Side-chain swaps in a nanobody against a CFA20 domain-containing protein

The target was a CFA20 domain-containing protein from Protostomia, possibly a single domain of it: MLNHAMIRSEMFRNTFQSGFLSVLFSVGTKPLQLWDKKVRNGHIKRITDSDIQSLVLELLGNNVSTTYISCPADPRKSLGIKLPFLVLIVKNLKKYFTFEIQILDDAGIKRRFRASNYQSTTRVKPFICTMPLRLDENWNNVFFNVADFTKRAYGTNFVEVLRIQVHANCRIRRIYFCDRLYSDDELPAEFKLYLPVESNRSA

The starting binder was this nanobody: QLQLVESGGGLVQAGGSMRLSCAASGSIIGYLVGWHRQAPGKQRELVAAIQNDVTDYDDSVKGRFTISRDNTKNTVYLQMNSLKVEDTAVYYCARSYWDIEDFDYWGQGTQVTVSS

Predicted starting complex, target first:
Amino acid sequence: MLNHAMIRSEMFRNTFQSGFLSVLFSVGTKPLQLWDKKVRNGHIKRITDSDIQSLVLELLGNNVSTTYISCPADPRKSLGIKLPFLVLIVKNLKKYFTFEIQILDDAGIKRRFRASNYQSTTRVKPFICTMPLRLDENWNNVFFNVADFTKRAYGTNFVEVLRIQVHANCRIRRIYFCDRLYSDDELPAEFKLYLPVESNRSA
Amino acid sequence: QLQLVESGGGLVQAGGSMRLSCAASGSIIGYLVGWHRQAPGKQRELVAAIQNDVTDYDDSVKGRFTISRDNTKNTVYLQMNSLKVEDTAVYYCARSYWDIEDFDYWGQGTQVTVSS
């Protein structure tokens, strides 16, 4: 028998969702308000990044697996985000980096996608799919279409995002979800990087 | 708070069969449950996992081991067939809500010994 008190802890599930939904912004009053953090032989702290001259969240660790942030902070809760595009604004520190997102599909299965810059090939297993991540130098907009990957990896439909986890090593400006990909011209100013990450890619 | 109790281990001849049980003190519905094993001098390894009706197996046991569940008894089973001496280990049941690689509740283990 399900415990309905535990199910009602979905943070966004029953809210209207369109456009953008931000879960981390490095300049905000409490950028990790929605997040738990784990640190072992490293640090998670807010610093000024010289390339954008603004506050960012820095995650450093000797072991990628033991220094991370996870959202929601309470492991018994889930996000309930139905927006299919995940966007991370992150700086490549030329060190190992991993992020993970867990979703619920329409078969009722929790599936985890892990993207790592040290992963060479995509591996699909019943509960986890691991894939390569390529980062340009400096600041990146990392786009991940969760709905598309769910369909391609498992043949099932994305229902909602349950959790997101970001590991060392990186600097983070913002993490958000959106209903479609927006061009730079369409993107509201608050979701842009102060320095041109896009010009680095277009040069 | 959550307790997991393994049973069904013991001595078996190579080629034989054995069924392990993992009784949980709370619901297993919606959780990932895994069977792990640790042979002497070796690292603990995941051999089978189940979430709802979906299962996954380590390559070394695929085709020989079957994981299943009974939600009314809050129990997960590991049916082990065609046992080999290298299957000798302490078998642990574990539960995770979030991470297949980060199980947060563990049983005490049950010994399985396969004799030649």
């Amino acid at each position: 028998m399900l415990n309905h008190a535990m199910i009602r802890s979905e943070m966004f599930r029953n809210t209207f969702q369109s456009g953008f939904l931000s879960v981390l912004f490095s300049v905000g009053t409490k950028p990790l308000q929605l997040w738990d953090k784990k640190v072992r032989n490293g640090h998670i702290k807010r610093i000024t990044d010289s390339d954008i001259q603004s506050l960012v969240l820095e995650l450093l660790g000797n072991n990628v697996s033991t220094t991370y942030i996870s959202c929601p902070a309470d492991p018994r809760k889930s996000l309930g985000i139905k927006l299919p595009f995940l966007v991370l604004i992150v700086k490549n520190l030329k060190k190992y980096f991993t992020f993970e997102i867990q979703i619920l599909d329409d078969a009722g299965i929790k599936r985890r996608f892990r993207a790592s810059n040290y992963q060479s090939t995509t591996r699909v297993k019943p509960f986890i799919c691991t894939m390569p991540l390529r980062l340009d130098e400096n600041w990146n907009n990392v786009f991940f279409n969760v709905a598309d990957f769910t369909k391609r990896a498992y043949g099932t439909n994305f229902v909602e995002v349950l959790r997101i986890q970001v590991h060392a090593n990186c600097r983070i400006r913002r993490i958000y979800f959106c209903d479609r990909l927006y061009s730079d011209d369409e993107l509201p100013a608050e979701f842009k990087l102060y320095l041109p990450v896009e010009s680095n890619r277009s040069a | 708070q959550l307790q997991l109790v393994e049973s069904g281990g013991g001595l078996v001849q190579a080629g034989g069969s054995m069924r392990l049980s993992c009784a949980a003190s709370g619901s297993i519905i919606g959780y990932l449950v895994g069977w792990h094993r640790q042979a002497p001098g070796k690292q603990r390894e995941l051999v089978a996992a189940i979430q709802n009706d979906v299962t996954d197996y380590d390559d070394s046991v695929k085709g020989r081991f079957t994981i299943s569940r009974d939600n009314t008894k809050n129990t997960v089973y590991l049916q082990m067939n065609s046992l080999k001496v290298e299957d000798t280990a302490v078998y642990y049941c574990a539960r995770s809500y979030w991470d297949i690689e980060d199980f947060d509740y563990w049983g005490q283990g049950t010994q399985v010994t396969v004799s030649s």

The site was a stretch of target strands and neighboring loops, rich in basic residues such as K110, R112, R114, K125 and R163, with nonpolar surface at I109, F127 and L162. The binder's CDR2 lay against target I109 and F127, while its CDR3 reached across toward L162 and R163. Numbering runs sequentially along each chain and follows no antibody scheme. All structures and binding outcomes here were computed, and none was measured. A script made each candidate from the best design so far, called the reference.

The first candidate carried Y97R and E101R in CDR3. Binder Y97 had rested against target K110, and E101 had formed a salt bridge with target R114. The modelled interaction got weaker. R97 made a backbone link to K110 and touched target R76, while R101 paired with target E100 but sat close to R112 and R114. Repulsion there plausibly outweighed the new salt bridge, though neither swap was tested alone.

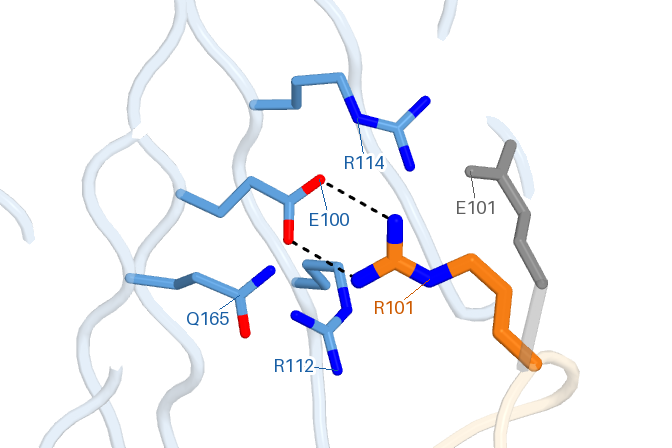
E101R is shown near target E100, R112 and R114, with the old side chain gray, the new one orange and target residues blue. Each close-up shows one of several predicted models, with close polar atoms joined by dashes; the text follows the consensus of the predictions, so the two can differ.

Next came D56F in CDR2 with W98K in CDR3. D56 had paired with target K125 and lain against P126 and F127, while W98 had contacted target Q102, L162 and R163. The pair was computed to be strongly unfavorable, and the binder could not be placed reliably. Losing an acid and adding a lysine may both have suited this basic surface poorly.

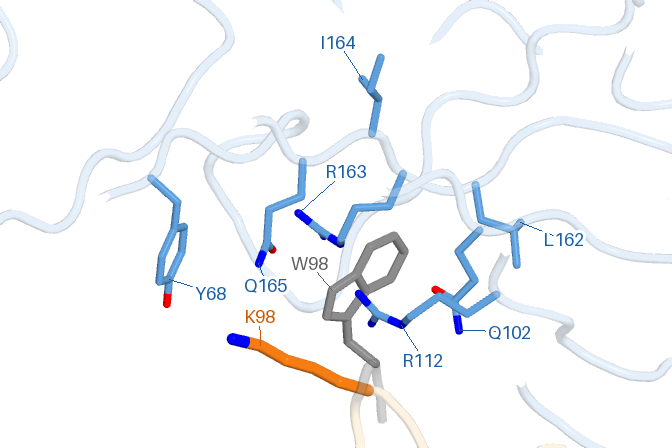
W98K is shown with target residues including Q102, R112, L162 and R163.

I29M changed a CDR1 residue with no lasting target contact, and its partner V54W changed a CDR2 residue seated against target I109 and F127. The modelled interaction became much weaker, with no dependable pose to inspect. Tryptophan may have been too broad for the valine's place, but a cost from I29M could not be excluded.

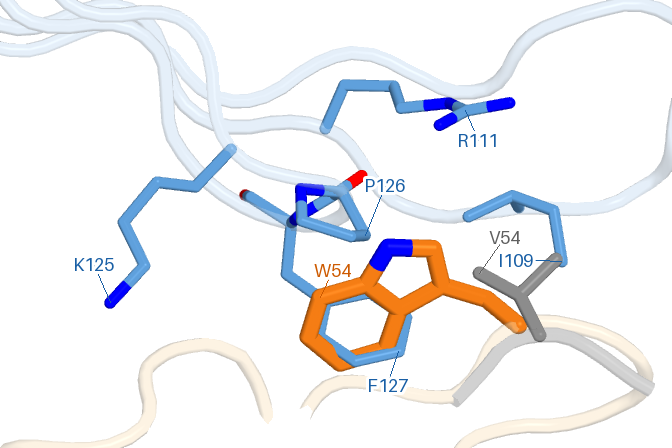
V54W is laid onto the reference pose beside target I109, K125, P126 and F127.

D99G removed a CDR3 side chain that had leaned on target R112 and formed a salt bridge with it. The modelled interaction got stronger, and this candidate became the reference. G99 only grazed R112, but the backbone of binder I100 now hydrogen-bonded to that arginine. I100 also reached target I128, and binder A49 met target F127. Glycine probably let the loop settle into a fit worth more than the lost charge pair.

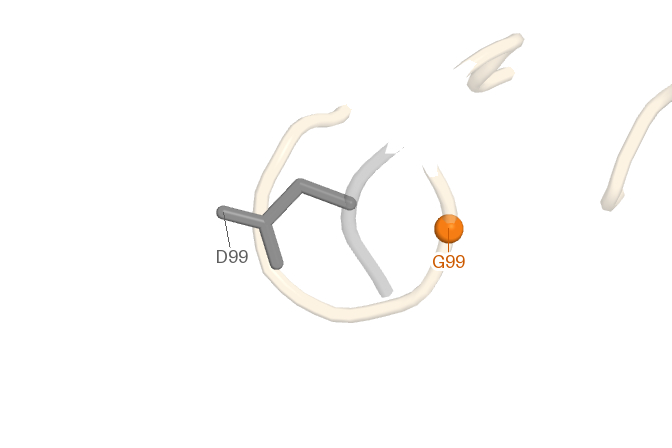
D99G is shown with the old binder laid onto the new pose.

On that background, V54K was combined with Y97Q. V54 still sat against target I109 and F127, while Y97 now touched target R8 and K110, hydrogen-bonding to R8 and, through its backbone, to K110. The modelled interaction was essentially unchanged, so the reference stayed. K54 covered the same residues as valine, presumably with its hydrocarbon stem, Q97 kept the backbone bond, and binder Q51 gained packing on K110. The tyrosine ring thus looked dispensable.

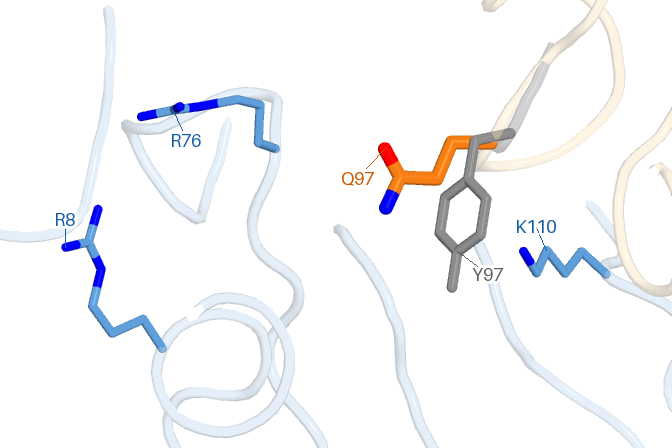
Y97Q is shown with target R8, R76 and K110.

Another candidate joined A49F in CDR2 to W98N. A49 had touched target F127. W98 lay among target K77, S78, L162 and R163, with a hydrogen bond to the backbone of P75 and another from its own backbone to Q102. These swaps were computed to be highly unfavorable. No trustworthy pose emerged, so crowding at F127 and loss of the tryptophan's broad surface remained conjectures.

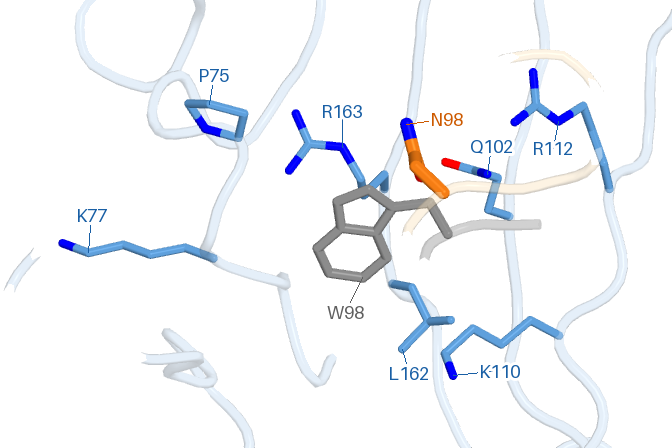
W98N is laid onto the reference pose among target P75, K77, Q102, L162 and R163.

W98Y put a different aromatic ring in that same niche, alongside D104W at a CDR3 position with no regular target contact. The result was a weaker modelled interaction. Y98 kept the tryptophan's packing partners and hydrogen-bonded to the backbones of target R76 and K77, while W104 lay on target P75 and R76. However, binder Y97 shifted its packing from target K110 to R76, binder G30 lost its bond to K110, and A49 left F127. The new contacts may have drawn the binder away from its earlier seat.

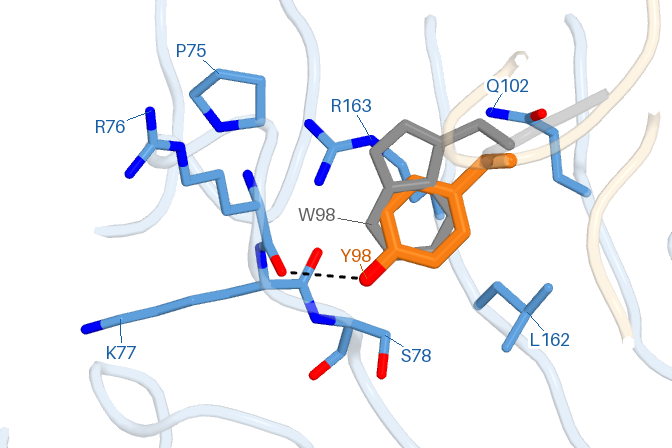
W98Y is shown with target P75 through S78, Q102, L162 and R163.

Y97V and D104A shortened two CDR3 side chains, the tyrosine that had contacted target R8 and K110 and the aspartate that had no steady partner. The combination was computed to be favorable and joined D99G in the new reference. V97 retained the backbone bond to K110, binder W98 added packing on target R76, and binder I100 settled against target R112. The G30 bond to K110 disappeared, as did a salt bridge from binder D102 to R112. Smaller neighbors may have helped W98 and I100 seat themselves, but the credit could not be divided between the swaps.

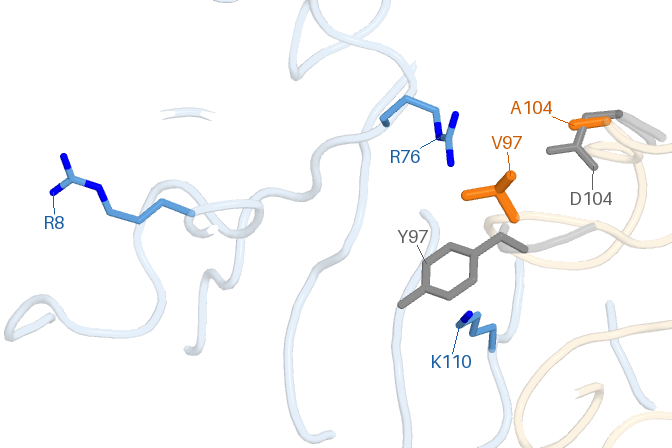
Y97V and D104A are shown with target R8, R76 and K110.

Y31D and W98D then introduced two acids. Y31 in CDR1 had only brushed target K110, whereas W98 lay between the target's P75 to S78 loop and L162 and R163. The modelled interaction got far weaker. D31 found no stable partner, and although D98 paired with K110, the backbone bonds from binder V97 and I100 were lost. Complementary charge apparently could not replace the ring's packing.

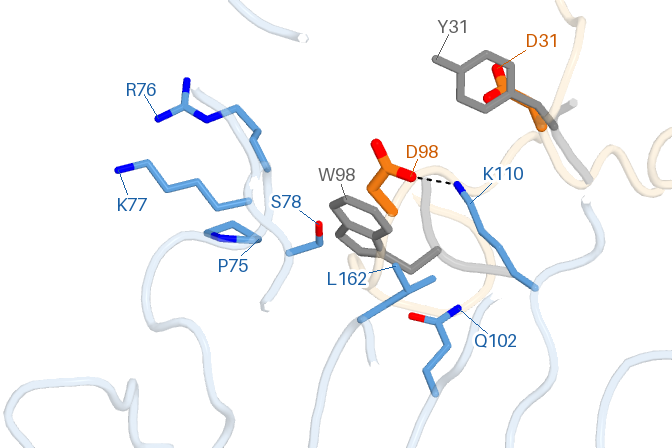
W98D and Y31D are shown with target P75 through S78, Q102, K110 and L162.

W98Q altered that same tryptophan alone. This swap was computed to be strongly unfavorable. Glutamine hydrogen-bonded to the backbone of target K77 and touched R163, but gave up the rest of the niche. With nothing else changed, the loss belonged to position 98, most likely because a slim polar side chain could not span what the indole had covered.

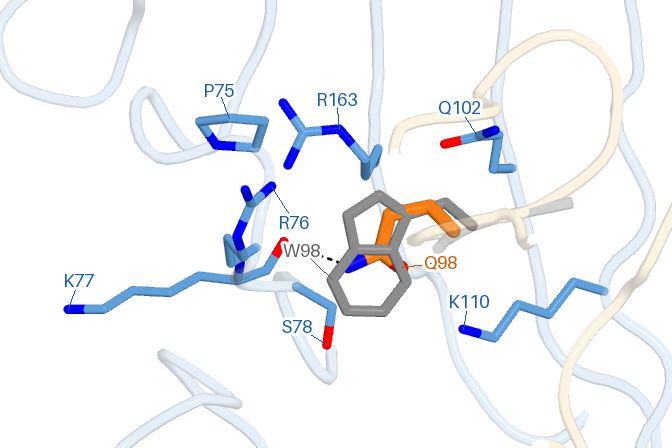
W98Q is shown with target P75 through S78, Q102, K110 and R163.

V97E came with G99D, which restored the original aspartate. V97 had bonded through its backbone to target K110, which G99 only skimmed. A much weaker modelled interaction followed. E97 made just glancing contacts. D99 regained its salt bridge with target R112 but sat near the acidic target E100, and binder E101 also paired with R112, while binder I100 lost its backbone bond there. Although V97E confounded the comparison, this fitted the idea that R112 was better engaged by backbone than by added acids.

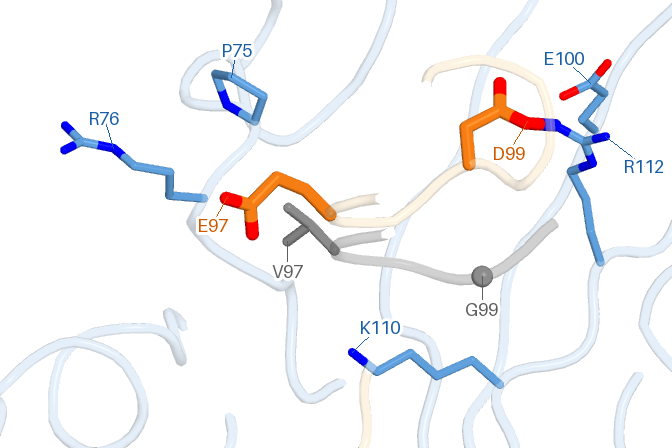
V97E and G99D are shown with target P75, R76, E100, K110 and R112.

W98R with E101S replaced both the tryptophan beside target L162 and R163 and the glutamate paired with target R114. Together they were computed to be very unfavorable. The binder adopted a different pose, in which R98 had no consistent contact and S101 hydrogen-bonded to the backbone of target Y154. CDR3 had probably lost too much of what positioned it.

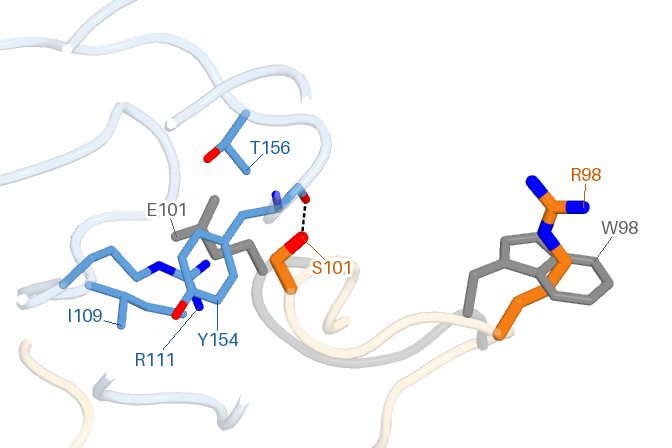
W98R and E101S are shown near target I109, R111, Y154 and T156, with the old binder laid onto the new pose.

In CDR2, V54L was paired with D56F. V54 had rested on target I109 and F127, and D56 had lain against target P126 and F127 while forming a salt bridge with K125. The modelled interaction got much weaker, and the binder's placement was too uncertain for contacts to explain why. Both candidates containing D56F had fared this way, hinting that the K125 pairing mattered, although each carried a second swap.

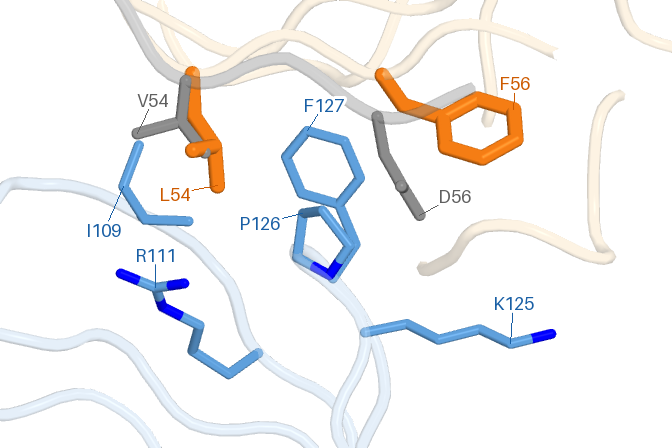
V54L and D56F are shown with target I109, R111, K125, P126 and F127.

W98R was also tried by itself, removing the indole from its niche beside target L162 and R163 while leaving binder E101 in place. The modelled interaction got weaker. R98 kept the backbone bond to target Q102 and lay against P75 and R163, at the price of like charge near R163, and binder D102 regained its salt bridge with target R112. Arginine's flat end may have partly imitated a ring. The milder loss than with E101S added suggested that the glutamate helped hold the pose.

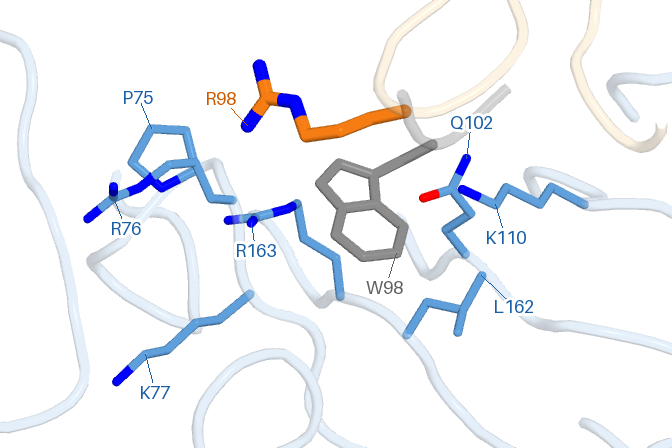
W98R is shown with target P75 through K77, Q102, L162 and R163.

Q51F replaced a CDR2 glutamine that had lain against target I109 and F127 and hydrogen-bonded to the backbone of K110. The swap was computed to be strongly unfavorable. F51 still covered I109 and F127 and reached target G108, but the hydrogen bond was gone and binder N52 no longer rested on I109. The position seemed to need a polar tip for the target's backbone, which a phenyl ring could not supply.

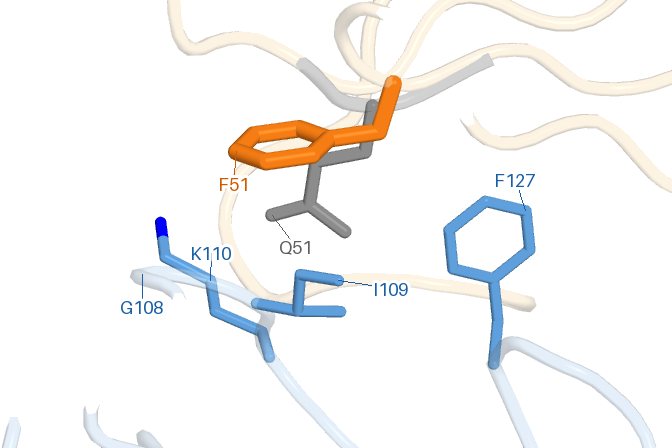
Q51F is shown with target G108, I109, K110 and F127.

G30D added an acid in CDR1, where glycine had made only fleeting contact with target K110. The modelled interaction stayed about the same, and the reference was kept. D30 had no persistent target partner, so its charge probably contributed little.

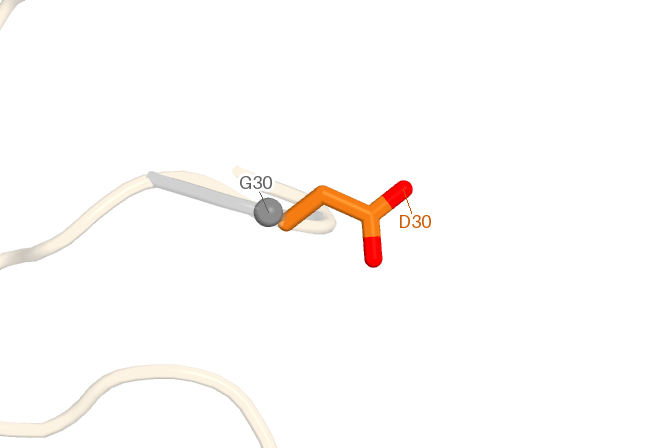
G30D is shown in close-up, with no target residue near enough to be drawn.

The best design overall carried Y97V, D99G and D104A. Its modelled interaction was much stronger than that of the starting nanobody, and its interface was predicted with confidence. Its sequence was: QLQLVESGGGLVQAGGSMRLSCAASGSIIGYLVGWHRQAPGKQRELVAAIQNDVTDYDDSVKGRFTISRDNTKNTVYLQMNSLKVEDTAVYYCARSVWGIEDFAYWGQGTQVTVSS

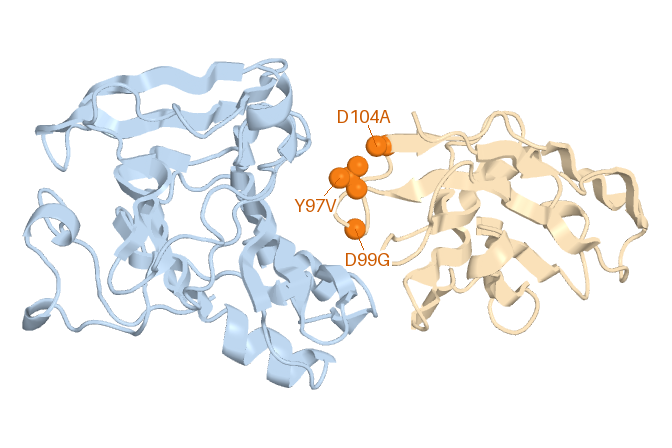
The whole final complex is shown with the target pale blue, the binder pale orange and the side chains that differ from the start as orange spheres.

Against this target, the predictions favored a CDR3 built around W98, whose broad ring lay between the target's P75 to S78 loop and L162 and R163. Every candidate that replaced it fared worse, even with tyrosine. Around it they favored glycine at 99 and, as a pair, the compact V97 and A104. That arrangement let the backbones of binder V97 and I100 bond to target K110 and R112, with the nonpolar I100 side chain against target F127 and I128 and the acidic E101 paired with target R114.

In CDR2, the predictions favored a hydrogen-bonding glutamine at 51 and, less certainly, an acid at 56 facing target K125. Binder L32, A49 and V54 gave nonpolar cover to target F127. Lysine was tolerated at 54, whereas candidates with large aromatics at 49, 51, 54 or 56 all fared far worse, though only Q51F was tested alone. The predictions also argued against positive charge at 98 or 101, beside the target's arginines, and against adding acids merely because the site was basic, since new salt bridges did not appear to repay lost packing and backbone hydrogen bonds.